# Substitutions in a nanobody designed against a YhbY family RNA-binding protein

The target was a YhbY family RNA-binding protein from a Clostridiales bacterium, possibly a single domain of it. The site combined a helical surface of mixed polar and hydrophobic residues with a loop near the C-terminus.

Target sequence: MELKGKQRAYLRSLANNLDTILYVGKDGITDNIIREANDLLDKRELIKCAVQQNAPLSAKEAIIELCDRTSASPVQTIGRRFTIYRQNEEEPVITLP

Starting nanobody (VHH): QVQLQESGGGLVQAGGSLRLSCAASGTTSSINAMGWYRQAPGKERELVAGIPIDGITFYADSVKSRFTISRDNAKNTVYLQMNSLKPEDTAVYYCAALQLRPSAKEYWGQGTQVTVSS

All structures and binding effects here were predicted by computation, not measured. Numbering is sequential along each chain and follows no antibody scheme.

At the start, the binder's CDR2 lay against target Tyr10, Ser13, Leu14, Asn17 and Pro97. CDR3 covered the hydrophobic group of Leu14, Leu18, Val93 and Ile94 and reached Lys43 and Arg44, while the framework met Lys6, Thr95 and Pro97. Each round was built on, and compared with, the best design so far, called the working design.

## Round 1: L98M and L100P

Together, the CDR3 substitutions L98M and L100P were predicted to bind far worse. Both leucines had rested on target Leu14 and Ile94, with Leu100 also reaching Leu18. The variant could not be placed reliably. Proline may have distorted the loop, but neither change was isolated, and both were dropped.

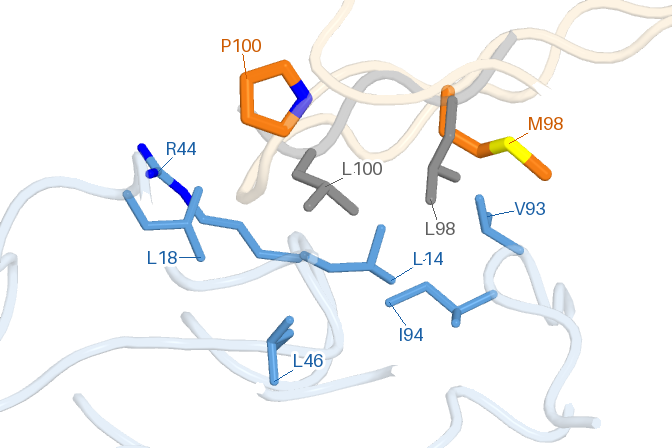
L98M and L100P overlaid on the earlier pose near target Leu14, Leu18 and Ile94, with old side chains gray, new ones orange and target residues blue. These views use one predicted model apiece and draw its polar contacts as dashes; the text goes by what most predictions agree on, which may be fewer bonds.

## Round 2: I56L

I56L in CDR2 left predicted binding about the same. Either isomer only grazed target Ser13, so the branching probably mattered little. Binder Arg101 lost its salt bridge to target Asp19 at no evident cost. Ile56 stayed.

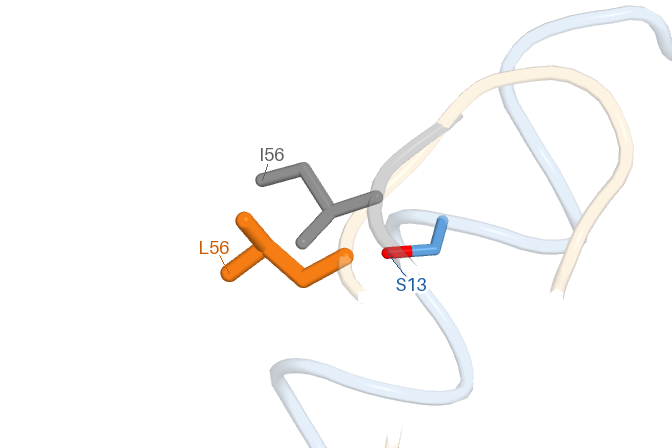
I56L beside target Ser13.

## Round 3: D54S

The calculation was essentially indifferent to D54S in CDR2. Aspartate had brushed target Ser13, Asn16 and Asn17, and serine brushed only Ser13. The charge seemed to contribute little at this stage, and Asp54 was retained.

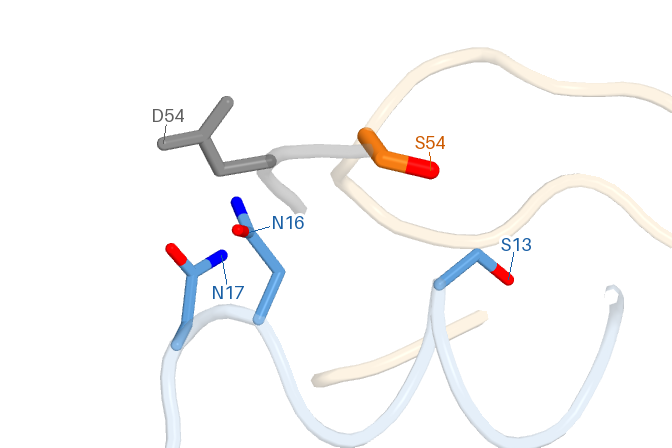
D54S with target Ser13, Asn16 and Asn17.

## Round 4: L100D

L100D in CDR3 was strongly disfavored by the calculation. Leucine had nestled among target Leu14, Leu18 and Ile94, whereas the aspartate variant had no dependable binding geometry. Burying a carboxylate among hydrocarbons would strip its water without offering a partner, a likely explanation. Leu100 remained.

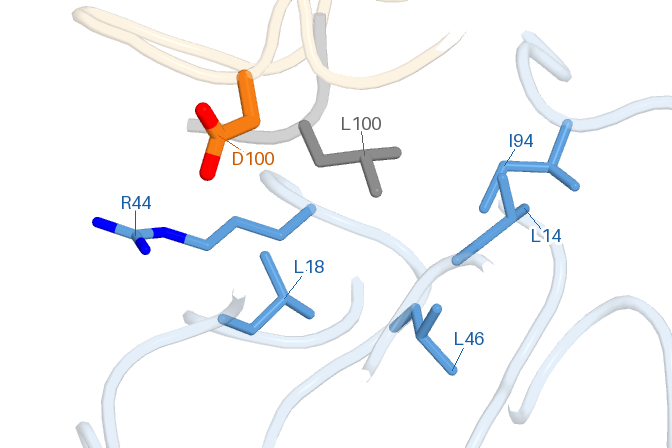
L100D overlaid on the earlier pose, with target Leu14, Leu18 and Ile94.

## Round 5: P52V

With P52V in CDR2, the nanobody was predicted to bind better. Both residues sat against target Ser13 and Leu14, so the contact partners did not explain the gain. Valine may have fitted the surface more closely or freed the backbone from proline's ring. It entered the working design.

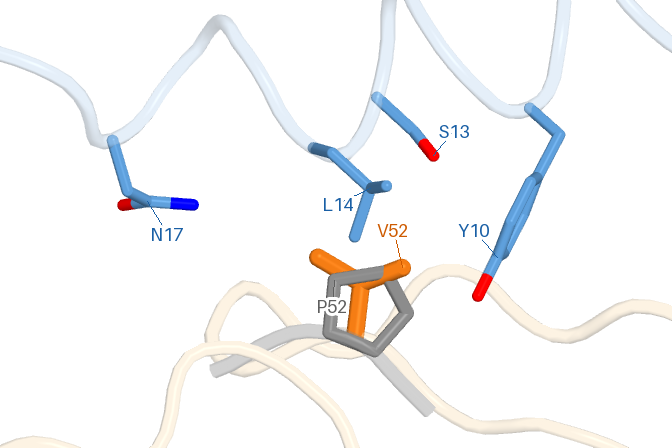
P52V among target Tyr10, Ser13, Leu14 and Asn17.

## Round 6: S103V and E106M

The calculation favored the CDR3 pair S103V and E106M, and both were carried forward. Position 103 still met target Lys43, and position 106 still met Val93. Valine plausibly suited the hydrocarbon stem of lysine, and methionine would be a more natural neighbor for Val93 than charged glutamate. Neither could be credited alone.

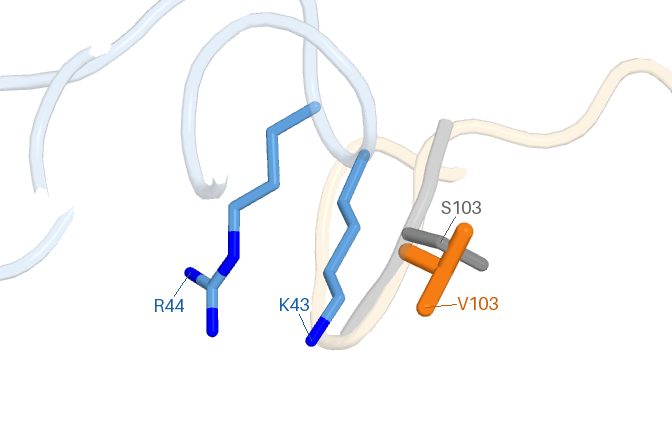
S103V next to target Lys43 and Arg44.

## Round 7: D54L and F58Y

Combining D54L and F58Y in CDR2 gave a variant predicted to bind worse. In the working design, Asp54 now hydrogen-bonded to target Asn16, and Phe58 lay across Ala9, Tyr10 and Ser13. Leucine replaced that bond with simple contact, while tyrosine met Lys6, Tyr10 and Pro97. Either the lost bond or the shifted ring could have been responsible, and neither substitution was kept.

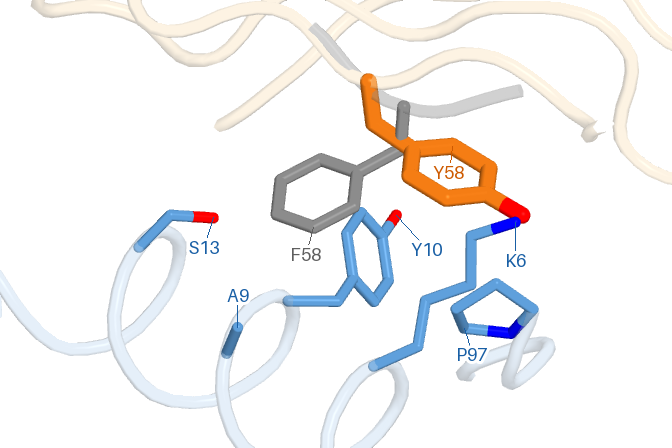
F58Y with target Lys6, Ala9, Tyr10, Ser13 and Pro97.

## Round 8: F58D

F58D was predicted to bind far worse and was discarded. It removed the CDR2 ring covering target Ala9, Tyr10 and Ser13, and no trustworthy placement emerged. A short, charged side chain presumably could not replace that broad nonpolar face.

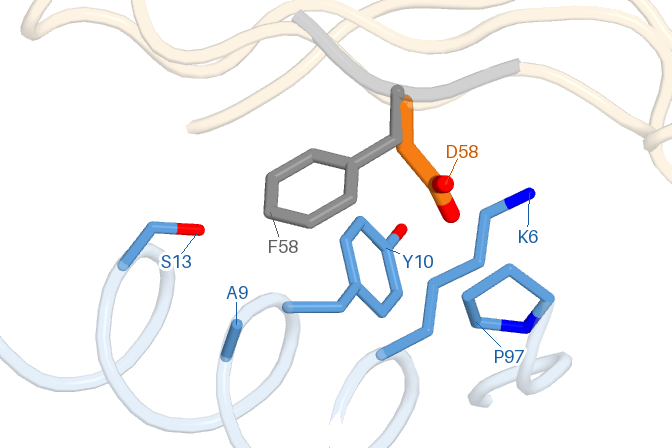
F58D overlaid on the earlier pose near target Ala9, Tyr10 and Ser13.

## Round 9: V52P

The reversion V52P was disfavored by the calculation, in agreement with round 5. Proline still touched target Ser13 and Leu14, but binder Ile56 and Phe58 both lost their hold on Ser13. New contacts with target Lys6, Asn16 and Asn17 did not compensate. Val52 was kept, and it may have helped by seating its CDR2 neighbors against the helix.

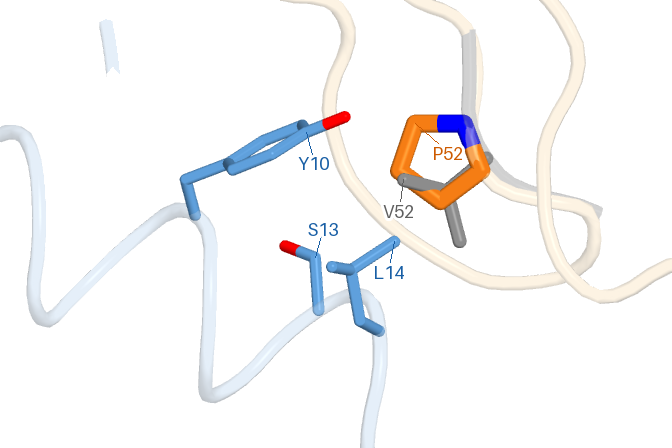
V52P beside target Tyr10, Ser13 and Leu14.

## Round 10: F58Y and L100N

Predicted binding was far worse with F58Y in CDR2 plus L100N in CDR3. Tyrosine left target Ala9, Tyr10 and Ser13 for Pro97, and polar asparagine kept Leu18 but lost Leu14 and Ile94. Binder Tyr59 also lost its backbone hydrogen bond to target Lys6, although Asn32 gained a bond to the target's Leu14 backbone. Two hydrophobic contacts appeared to weaken at once, so the blame could not be divided. The pair was dropped.

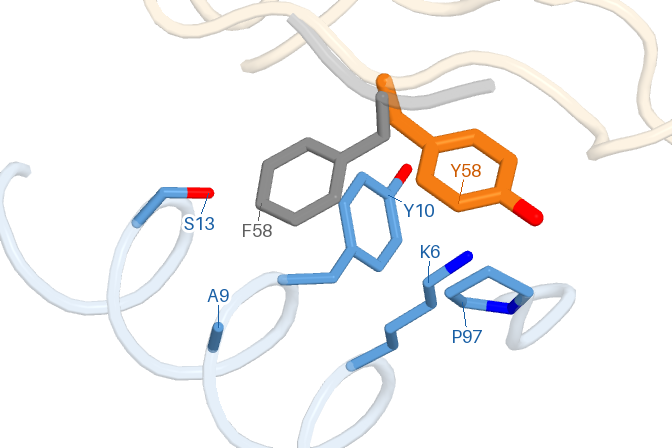
F58Y near target Ala9, Tyr10, Ser13 and Pro97.

## Round 11: L98P

The calculation heavily disfavored L98P in CDR3. Leucine had pressed against target Leu14 and Ile94, while proline merely skimmed Val93. Binder Ile53 also lost contact with target Asn17, though Arg101 gained a hydrogen bond to that residue's backbone. Proline probably lacked the reach to cover the patch and may have bent the loop. Leu98 stayed.

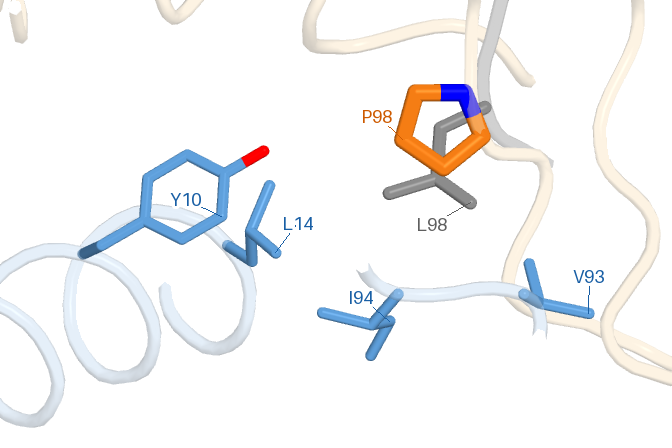
L98P with target Leu14, Val93 and Ile94.

## Round 12: A104M

A104M in CDR3 was predicted to bind far worse. Alanine had tucked against target Arg44 and Val93 while forming a backbone-to-backbone hydrogen bond with Lys43. Methionine additionally reached Ile94, but that bond disappeared, binder Leu100 lost Ile94, and binder Val103 lost Lys43. New polar contacts with target Arg44 and Asp19 were not enough. The larger side chain seemed to wedge the loop out of position, and Ala104 was retained.

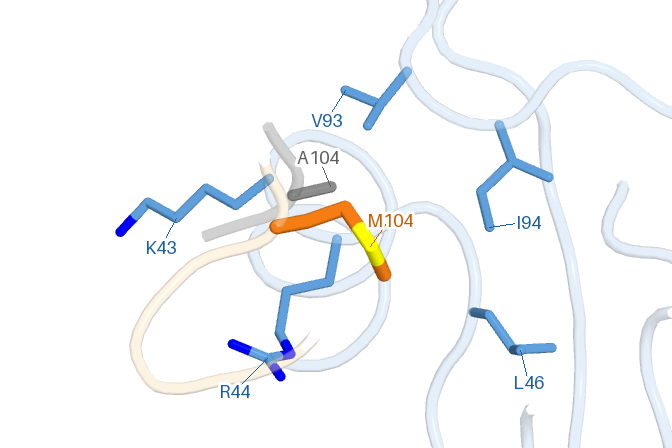
A104M among target Lys43, Arg44, Val93 and Ile94.

## Round 13: L100M

For L100M in CDR3, the prediction was worse binding. Methionine kept target Leu18 and Ile94 but traded Leu14 for Leu46. Hydrophobicity alone was apparently insufficient, with branched leucine better shaped to reach Leu14. The working design was unchanged.

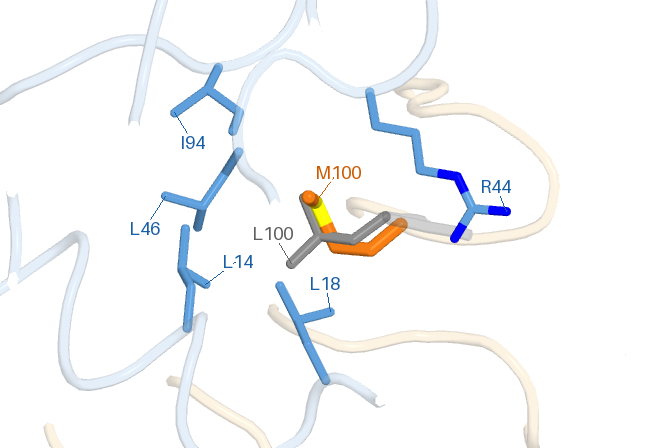
L100M with target Leu14, Leu18, Leu46 and Ile94.

## Round 14: R101A

R101A in CDR3 was favored by the calculation and joined the working design. Arg101 had originally bonded to target Asn17 and Asp19, but by now it made only glancing contact with Asn17 and Arg44. Alanine just grazed Arg44, and binder Val103 lost its contact with target Lys43, so the contacts offered no clear explanation. Removing a bulky, positive side chain near Arg44 may have eased crowding or repulsion.

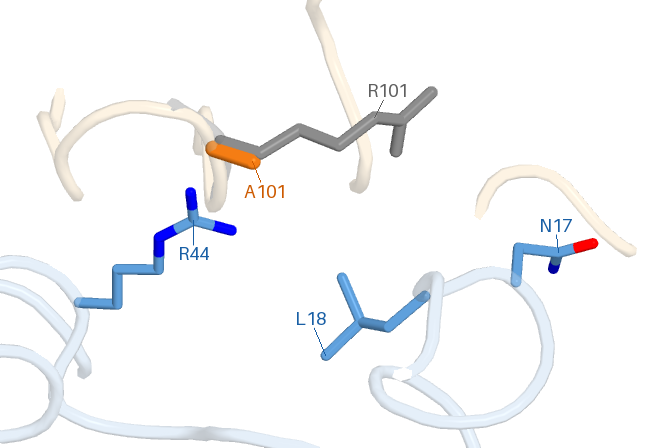
R101A near target Asn17, Leu18 and Arg44.

## Round 15: F58G and A101S

The variant carrying F58G in CDR2 and A101S in CDR3 was predicted to bind far worse. Glycine gave up target Ala9, Tyr10 and Ser13 and made no lasting contact, while serine skimmed Arg44 as alanine had. Other binder residues added contacts with target Thr95 and Tyr10. The missing ring was the likelier cause, although the substitutions were not separated. Neither was kept.

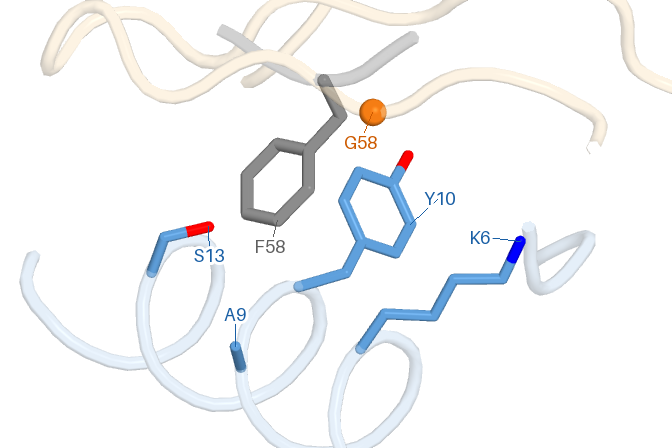
F58G with target Lys6, Ala9, Tyr10 and Ser13.

## Round 16: A101L

The calculation disfavored A101L in CDR3, so Ala101 stayed. Where alanine had hardly reached target Arg44, leucine settled against both Leu18 and Arg44, and binder Val103 regained Lys43. However, binder Leu100 lost target Leu14. As in round 13, new contacts seemed to come at the expense of a more valuable one.

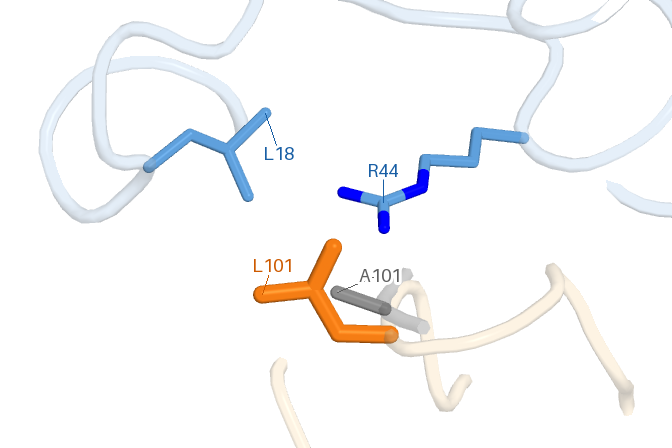
A101L beside target Leu18 and Arg44.

## The final design and what this target wants

The best design came from round 14 and carried P52V, R101A, S103V and E106M. It was predicted to bind far better than the starting nanobody, with a confidently modelled interface.

Final sequence: QVQLQESGGGLVQAGGSLRLSCAASGTTSSINAMGWYRQAPGKERELVAGIVIDGITFYADSVKSRFTISRDNAKNTVYLQMNSLKPEDTAVYYCAALQLAPVAKMYWGQGTQVTVSS

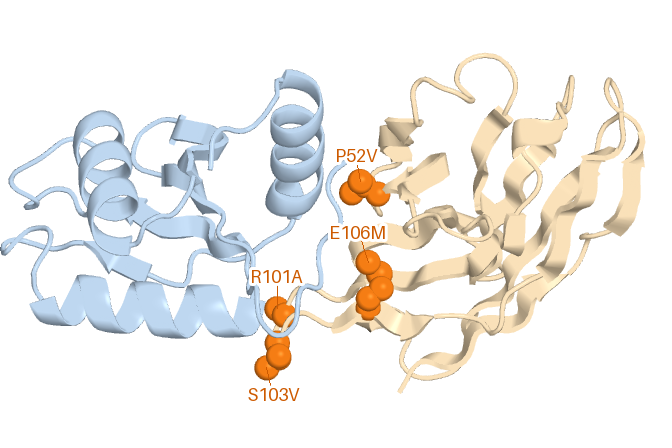
The whole final complex, with the target pale blue, the binder pale orange and the side chains that differ from the start as orange spheres.

The predictions favor two hydrophobic anchors on the binder. One is Leu98 and Leu100 over target Leu14, Leu18 and Ile94, where even methionine at 100 fell short. The other is Phe58 across target Ala9, Tyr10 and Ser13, supported by valine rather than proline at 52.

Around these anchors, the predictions favor alanine at binder positions 101 and 104, the latter with its backbone bonded to target Lys43, and the nonpolar pair Val103 and Met106. The final model also held polar links from binder Asp54 to target Asn16 and from Tyr59 and Asp61 to target Lys6, though their individual worth was not established.

The calculations argue against charged or polar replacements at the anchors, proline in place of the CDR3 leucines, loss of the ring at 58, and extra bulk at 101 or 104 that gains contacts while disturbing those of Leu100.